The starting design is an antibody Fv set against an immunoglobulin-like domain-containing protein from Listeria seeligeri. All structures and binding outcomes here are computational predictions, untested by any assay.

Target: MTTGTVLLDNRVATKLTANIYNLASDQTVSRQAGTDIACVKIYVNGELKRQTNVVDGAYGIYAKDVTTKVSDEVVIVGYSSQGYECNCVIVPVSNEV

Starting design: VH: EVQLVESGGGLIQPGGSLRLSCAASGLTIKNKILHWVRQAPGKGLEWVSVLLEEDKTNYADSVKGRFTISRNNSKNTLYLQMNSLRAEDTAIYYCARARVNYIDSWGQGTLVTVSS VL: DIQMTQSPSSVSASVGDRVTITCRASQGIYDFVAWYQQKPGKAPQLLIYATSKLHSGVPPRFSGSGSGTDFTLTITSLQPEDFASYYCQQAQRNFISTFGGGTKVEIK

Backbone model:
């Protein structure tokens, strides 16, 4: 029995990545989402702030109004078209001029 | 400093009802992800319920239909209404705050004993 | 629902020992497993989140790893304050949380 085969089949389809968010220069958390991910939500310090759709394997979600400190914990959660969680990623937050 | 303080536990007969409260300080509970988790004496942790943004809820199958999670934002307090209590509901009940899908803050717990 | 099978259920160990605790998910999950420590008579406390990230104030002798279905908590050089119960947890399906059955680490 190999659960590894199921994992290999799903890793590309549920891939979720995010840029390092620089408070000084960025406005958007963005990057790639695999084919099973239909939308993403951004959570800051455990609170849902916004969501957006994945288009052509990519997403961009405006974040300037929702994270203002390096100590903020910013998480992107990816959801399938059926509404279940596919993946999540912690967004590194920096403040470098 | 986040503090979560549970109250309302006690001894109740089977079929009875209790409402647990969890008063929060250092944290505004509005739109936070909040849980109840219980632990029977000498046993492991068992998830009971979660309250999400816009008051969406989920429950463990063992309590679904009998327990209701809710919050009062103006009192900064989470509740668990427990109806039709059974002996197997005997446990310490913890309230907890999650940042997304992990718990970073736990209350001290309140004991509920269901026995004749 | 996703079940978390934790092993061992107990371990007897001495100060200085390396202790390894494992959790296996009943199906593949993303790498967002948490680990909690619970001392007798106390509430649980967060040790590890997102599989491998140490919560603030947690000593570096604790580490977490894993992916897919298999996740591990390791304590290198066990200390007297580490004798406690440990639980893994996931909450990915609509924040429906499941805990492992727990591991009691006891002094030998």
């Amino acid at each position: 029995m190999t659960t590894g085969t199921v994992l290999l089949d799903n890793r590309v389809a549920t891939k979720l990545t995010a840029n390092i968010y620089n408070l000084a220069s960025d406005q958007t958390v963005s990057r790639q989402a695999g084919t099973d991910i239909a939308c993403v939500k951004i959570y800051v310090n455990g609170e849902l702030k916004r969501q957006t759709n994945v288009v052509d394997g990519a997403y961009g979600i405006y974040a300037k109004d929702v994270t203002t400190k390096v100590s903020d914990e910013v998480v992107i959660v990816g959801y399938s078209s059926q509404g279940y969680e596919c993946n999540c990623v912690i967004v590194p937050v920096s403040n470098e001029v | 400093e986040v503090q979560l303080v549970e109250s309302g536990g006690g001894l109740i007969q089977p079929g009875g009802s209790l409402r647990l409260s969890c008063a929060a300080s250092g944290l505004t509970i509005k739109n936070k992800i909040l849980h109840w988790v219980r632990q029977a004496p000498g046993k492991g942790l068992e998830w009971v319920s979660v309250l999400l943004e816009e008051d969406k809820t989920n429950y463990a199958d063992s309590v679904k239909g009998r327990f209701t999670i809710s919050r009062n934002n103006s009192k900064n307090t989470l509740y668990l209404q427990m109806n039709s209590l059974r002996a197997e509901d005997t446990a310490i009940y913890y309230c907890a705050r999650a940042r997304v899908n992990y718990i970073d803050s736990w209350g001290q717990g309140t004991l509920v004993t269901v026995s004749s | 629902d996703i079940q978390m099978t934790q092993s061992p259920s107990s371990v007897s160990a001495s100060v200085g020992d390396r202790v390894t605790i494992t959790c296996r998910a009943s199906q593949g999950i993303y790498d967002f497993v948490a680990w909690y420590q619970q001392k007798p008579g106390k509430a649980p406390q967060l040790l590890i989140y997102a599989t491998s990230k140490l919560h603030s104030g947690v000593p570096p002798r604790f580490s977490g790893s894993g992916s897919g279905t298999d996740f591990t908590l390791t304590i290198t050089s066990l200390q007297p304050e580490d004798f406690a119960s440990y639980y893994c947890q996931q909450a990915q399906r609509n924040f429906i949380s499941t805990f492992g059955g727990g591991t009691k680490v006891e002094i030998k």

Numbering runs sequentially along each chain. Residues labelled heavy or light belong to the antibody.

The heavy chain covers the target's Tyr43 to Leu48 stretch: heavy Lys32 forms a salt bridge with Glu47, and heavy Val100 rests on Tyr43 and Val75. Light Tyr30 and Phe32 lie along the target's Glu85 to Ile90 segment.

## Light 49 and 95

Problem: Would light Y49W/F95Y help or hurt the interaction?

Solution: Hurt, badly, in the prediction. Light Tyr49 sits against target Ile90, while light Phe95 grazes Tyr43, Tyr79 and Glu85. Both replacements are larger and may crowd the interface, but the variant has no reliable pose to check.

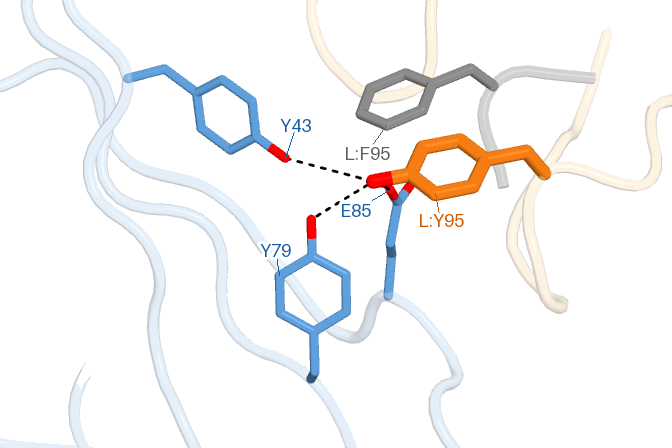
Light F95Y near target Tyr43, Tyr79 and Glu85, with the old side chain gray, the new one orange and the target blue. Each close-up shows one of several predicted models, with close polar atoms joined by dashes; a bond that most other predictions lack is treated as absent in the text.

## Light 30 and 93

Problem: Should light Y30F/R93G be a priority to make?

Solution: No, predicted binding falls sharply. Light Tyr30, lying along target Glu85 to Cys88, loses its hydroxyl, and light Arg93 gives up a positive charge near Glu85. With no convincing placement for the variant, either could be responsible.

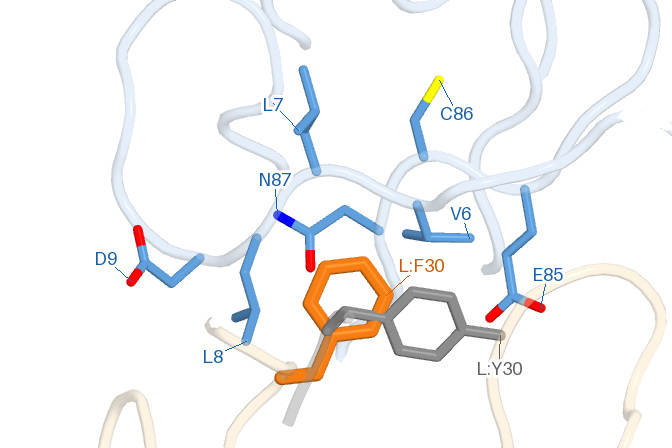
Light Y30F with target Val6 to Asp9 and Glu85 to Asn87.

## Heavy 53 and light 93

Problem: Does heavy E53Q with light R93Y make a better or worse binder?

Solution: A much worse one, as modelled. Heavy Glu53 touches target Leu48, and light Arg93 brushes Glu85. Both charges disappear, which may spoil the electrostatic match, though the resulting pose is too uncertain to say.

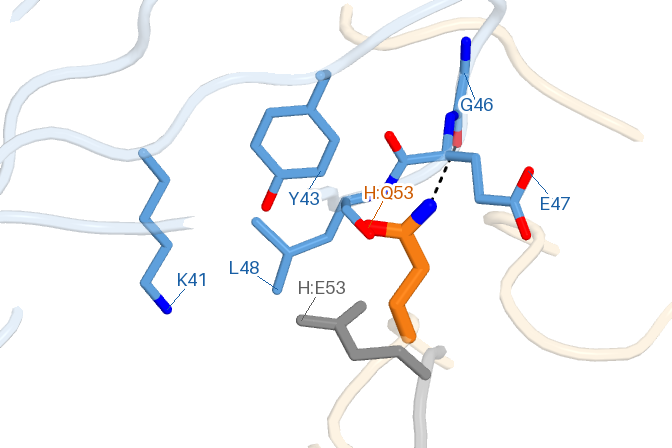
Heavy E53Q near target Lys41, Tyr43 and Leu48.

## Heavy 100 and light 92

Problem: Would heavy V100L with light Q92G be worth keeping?

Solution: No, computed binding declines steeply. Leucine adds bulk where heavy Val100 meets target Tyr43 and Val75, and glycine may loosen light CDR3 near Glu85. No trustworthy pose emerges, and this pair cannot separate the effects.

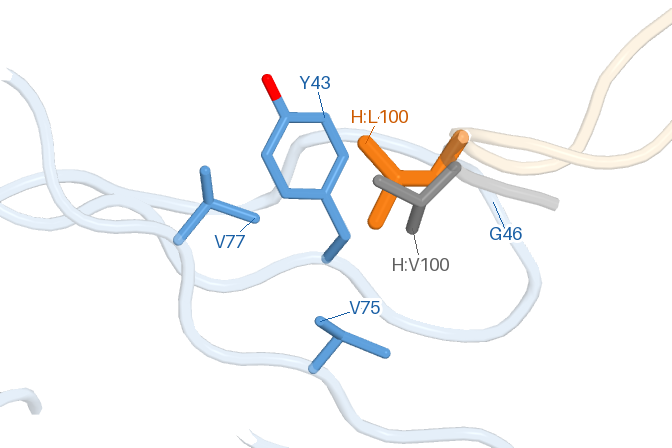
Heavy V100L beside target Tyr43, Val75 and Val77.

## Light 91

Problem: Would light A91R help or hurt?

Solution: Help, with a large predicted gain. Light Ala91 makes no consistent contact, whereas arginine reaches target Glu85 and forms a salt bridge. The light chain also resettles: its Tyr30 hydrogen-bonds to Glu85, its Asp31 meets Leu8 and its Arg93 pairs with Asp9. Light Tyr49 and Lys53 leave Ile90, and light Tyr30 leaves Cys86.

The new charge pair probably anchors this arrangement, and the variant becomes the current lead.

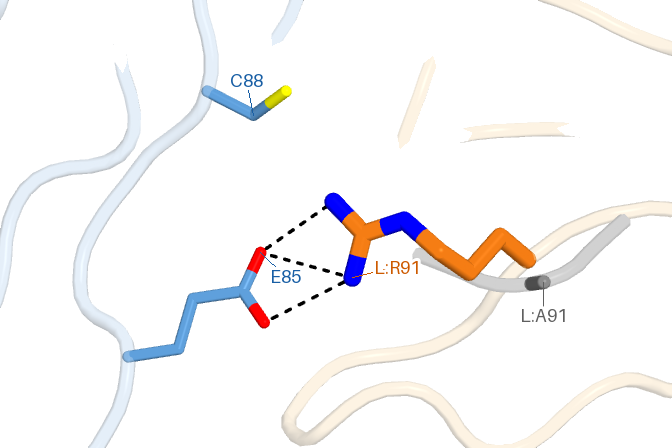
Light A91R near target Glu85 and Cys88, with the old binder overlaid on the new pose.

## Light 94 and 95

Problem: Should light N94F/F95S be prioritized?

Solution: No, predicted binding falls. Light Phe94 packs against target Tyr84 and Glu85 and keeps its backbone hydrogen bond, but lacks asparagine's side-chain bond to the Glu85 backbone. Light Ser95 gives up phenylalanine's contact with Tyr43. Heavy Ile33 also leaves Tyr43, and heavy Tyr102 leaves Glu73, so the new packing apparently cannot cover the losses.

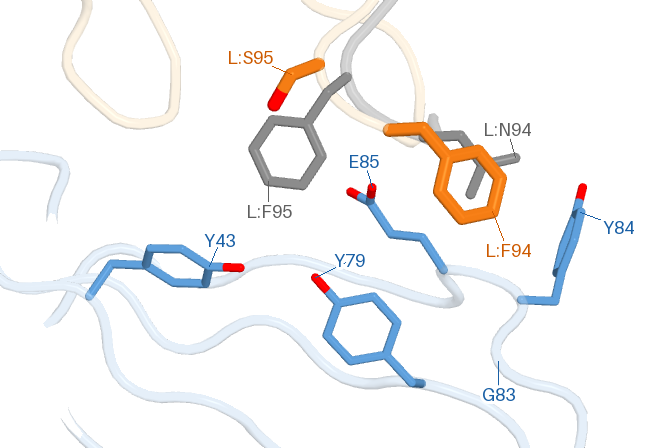
Light N94F/F95S near target Tyr43, Tyr84 and Glu85.

## Heavy 99 and light 28

Problem: Is the binder better or worse with heavy R99L and light G28R?

Solution: Neither; it stays comparable in the model. Heavy Leu99 still touches target Asn45, Gly46 and Glu73, without arginine's hydrogen bond to Asn45 or salt bridge to Glu73. Light Arg28 only skims Val6 and Leu8. That salt bridge seems dispensable, unless other shifts compensate.

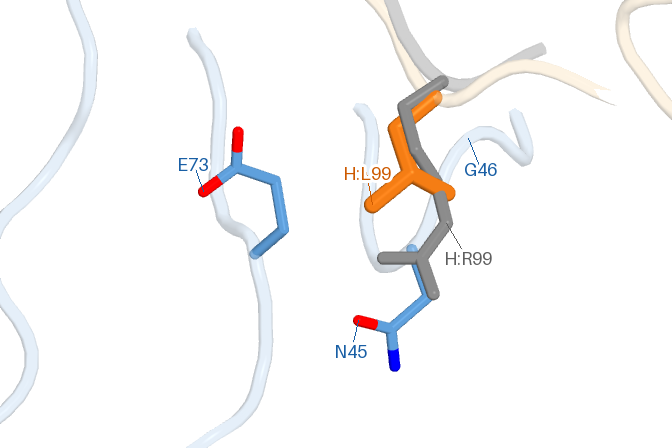
Heavy R99L beside target Asn45, Gly46 and Glu73.

## Heavy 53 and 102

Problem: Would heavy E53K/Y102R be worth adopting?

Solution: No, expected binding drops heavily. In the current lead, heavy Glu53 forms a salt bridge with target Lys41 and a hydrogen bond with Tyr43, while heavy Tyr102 bonds to Glu73. A lysine facing Lys41 plausibly brings repulsion, but the variant finds no dependable pose, and heavy Arg102 may share the blame.

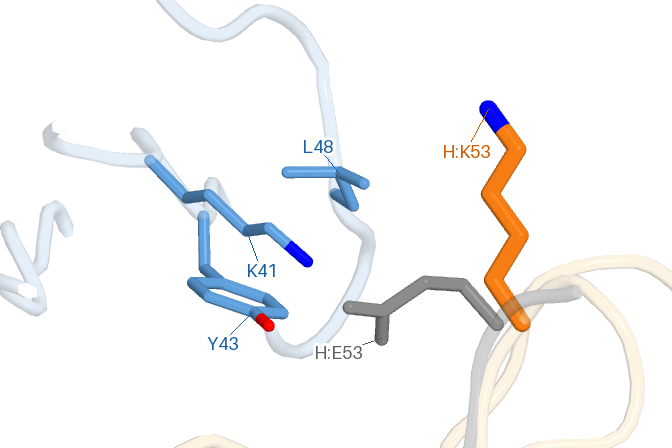
Heavy E53K near target Lys41, Tyr43 and Leu48, with the variant overlaid on the earlier pose.

## Heavy 99 and light 33

Problem: Would heavy R99Q with light V33P help or hurt?

Solution: Help, according to the prediction. Heavy Gln99 stays against target Asn45 and Glu73, trading arginine's polar links for a hydrogen bond to the Gly46 backbone, a natural partner for an amide. Light position 33 has no lasting target contact either way, though proline could stiffen its loop. Neither change can claim sole credit, and both enter the current lead.

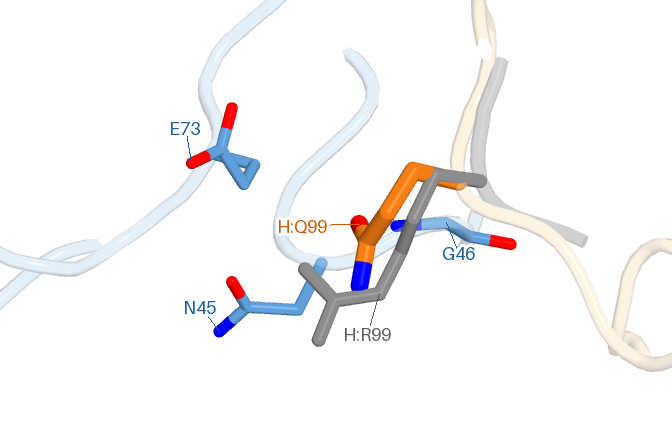
Heavy R99Q beside target Asn45, Gly46 and Glu73.

## Heavy 30 and 102

Problem: Should heavy K30Q/Y102F move up the queue?

Solution: No particular reason; predicted binding is about the same. Heavy Lys30 only grazes target Glu47, so glutamine has little to lose. Heavy Phe102 still leans on Glu73 without tyrosine's hydrogen bond, suggesting that bond adds little.

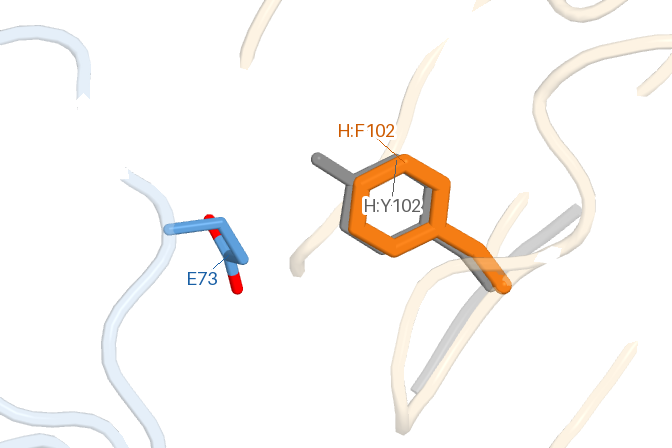
Heavy Y102F beside target Glu73.

## Light 30

Problem: Does light Y30H give a better or worse binder?

Solution: A worse one, as computed. Light Tyr30 hydrogen-bonds to target Glu85 and lies against Asn87 and Cys88. The smaller histidine instead bonds to the Val6 backbone and touches Leu7 and Leu8, apparently a poor trade for tyrosine's reach and broad ring.

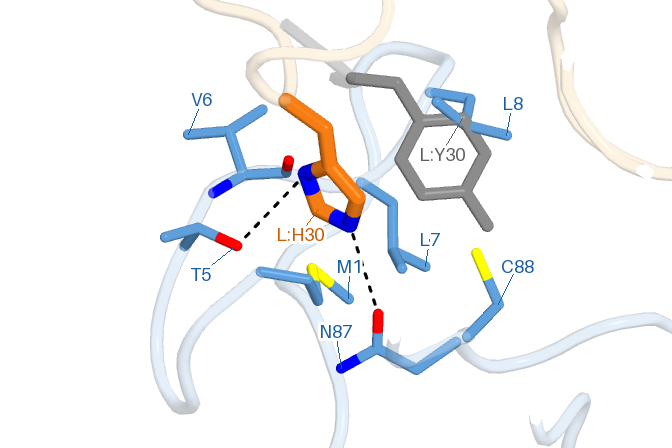
Light Y30H with target Val6 to Leu8, Asn87 and Cys88, the old binder overlaid on the new pose.

## Heavy 100

Problem: Would heavy V100W be worth keeping?

Solution: No, predicted binding declines sharply, and no credible pose remains. Tryptophan is probably too bulky for the spot valine fills against target Tyr43 and Val75.

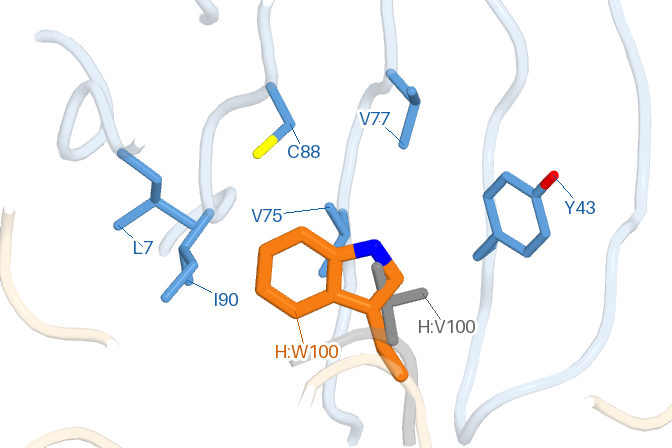
Heavy V100W near target Tyr43, Val75, Val77 and Ile90.

## Heavy 100 and light 30

Problem: Would heavy V100L with light Y30L help or hurt?

Solution: Hurt, by a wide modelled margin. Heavy Leu100 keeps target Tyr43 and Val75 and reaches Val77, but heavy Ile33 comes off Tyr43 and heavy Gln99 off Glu73. Light Leu30 loses tyrosine's bond to Glu85 and only brushes Asn87 and Cys88. Both sites may contribute.

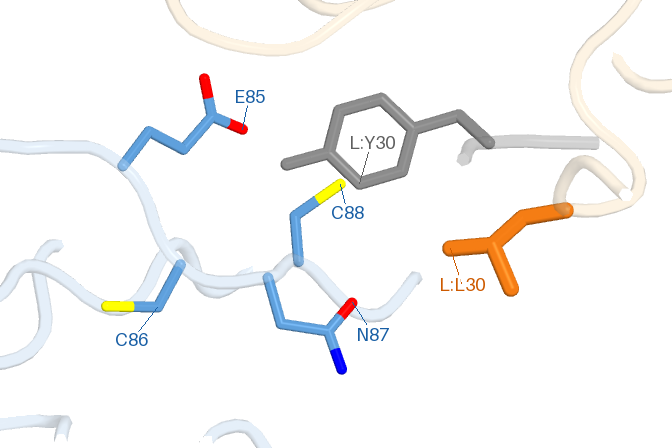
Light Y30L beside target Glu85 to Cys88.

## Heavy 100 on its own

Problem: Should heavy V100L alone be prioritized?

Solution: No, predicted binding falls steeply. Leucine touches target Tyr43 and Val75 just as valine does, yet heavy Ile33 and Gln99 again lose their contacts with Tyr43 and Glu73. The longer side chain likely props its neighbours away. It suffices for a large loss here, so the earlier leucine pairs say little about their light-chain changes.

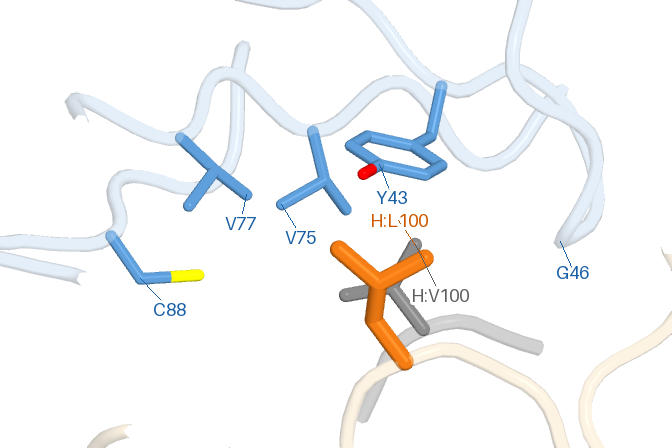
Heavy V100L among target Tyr43, Gly46, Val75 and Val77.

## Heavy 32 and 101

Problem: Is heavy K32R/N101L a better or worse binder?

Solution: Neither; the prediction is comparable. Heavy Arg32 keeps the salt bridge to target Glu47 and adds a bond to the Asn45 backbone. Heavy Leu101 packs against Val6, Cys88 and Ile90, where asparagine had only glancing contact. Heavy Ile33 loses Gly46 and heavy Gln99 loses Glu73, perhaps cancelling the gains.

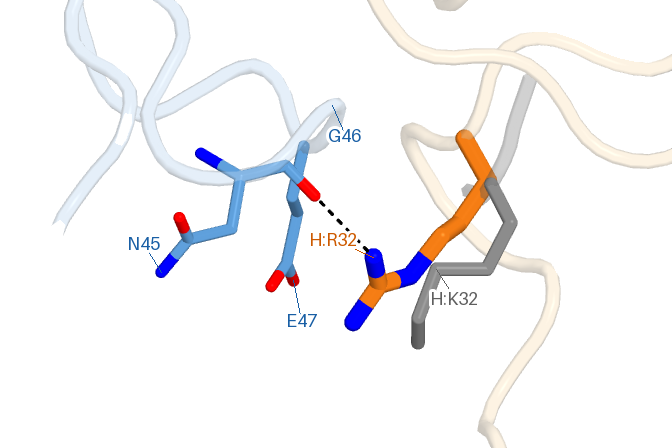
Heavy K32R beside target Asn45, Gly46 and Glu47.

## Heavy 102

Problem: Would heavy Y102H be worth adopting?

Solution: Not especially; computed binding barely changes. Histidine gives up both the hydrogen bond and the packing with target Glu73, further evidence that this contact matters little.

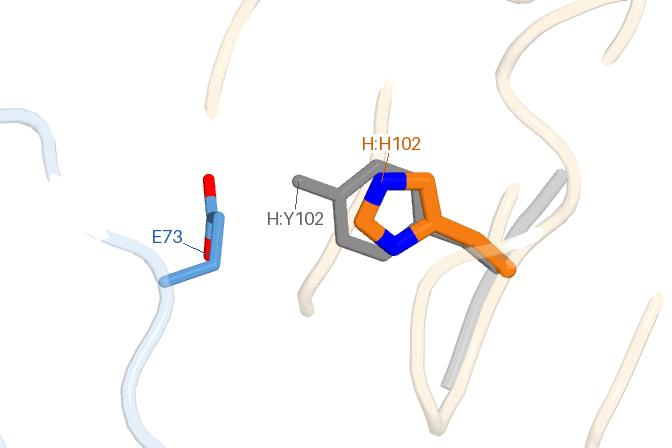
Heavy Y102H near target Glu73.

## Heavy 31

Problem: Would heavy N31S help or hurt?

Solution: Neither, really, in the model. Heavy Asn31 skims target Gly46 and Glu47. Serine settles against Glu47, and light Ile29 picks up Leu8, but these small contacts seem to add little.

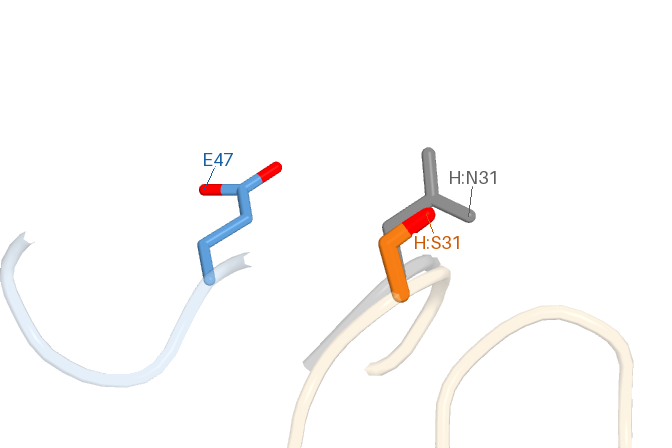
Heavy N31S beside target Glu47.

## What the target wants

The best design carries light A91R/V33P and heavy R99Q. It has a confidently modelled interface and is predicted to bind far better than the start.

Final design: VH: EVQLVESGGGLIQPGGSLRLSCAASGLTIKNKILHWVRQAPGKGLEWVSVLLEEDKTNYADSVKGRFTISRNNSKNTLYLQMNSLRAEDTAIYYCARAQVNYIDSWGQGTLVTVSS VL: DIQMTQSPSSVSASVGDRVTITCRASQGIYDFPAWYQQKPGKAPQLLIYATSKLHSGVPPRFSGSGSGTDFTLTITSLQPEDFASYYCQQRQRNFISTFGGGTKVEIK

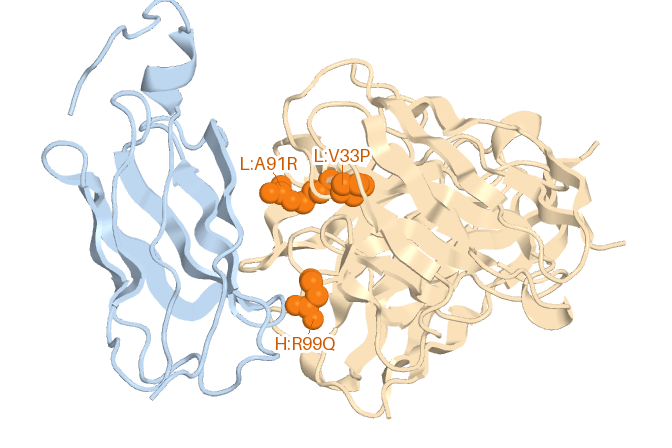
The whole final complex, with the target pale blue, the binder pale orange and side chains that differ from the start as orange spheres.

The predictions favor surrounding target Glu85 with partners: arginine at light 91 for a salt bridge, and tyrosine at light 30 for a hydrogen bond and packing along the neighbouring strand. They also favor compact, hydrophobic valine at heavy 100, against target Tyr43 and Val75.

With less certainty, they support an acid at heavy 53 facing target Lys41, a positive side chain at heavy 32 facing Glu47, light Asn94 and Phe95 left intact, and heavy Gln99 together with light Pro33. Heavy 31 and 102 tolerate modest substitutions.

The changes to avoid are leucine or tryptophan at heavy 100, histidine at light 30 and, probably, a positive charge opposite Lys41. On this target, extra contacts seem to offer little when they displace ones already in place.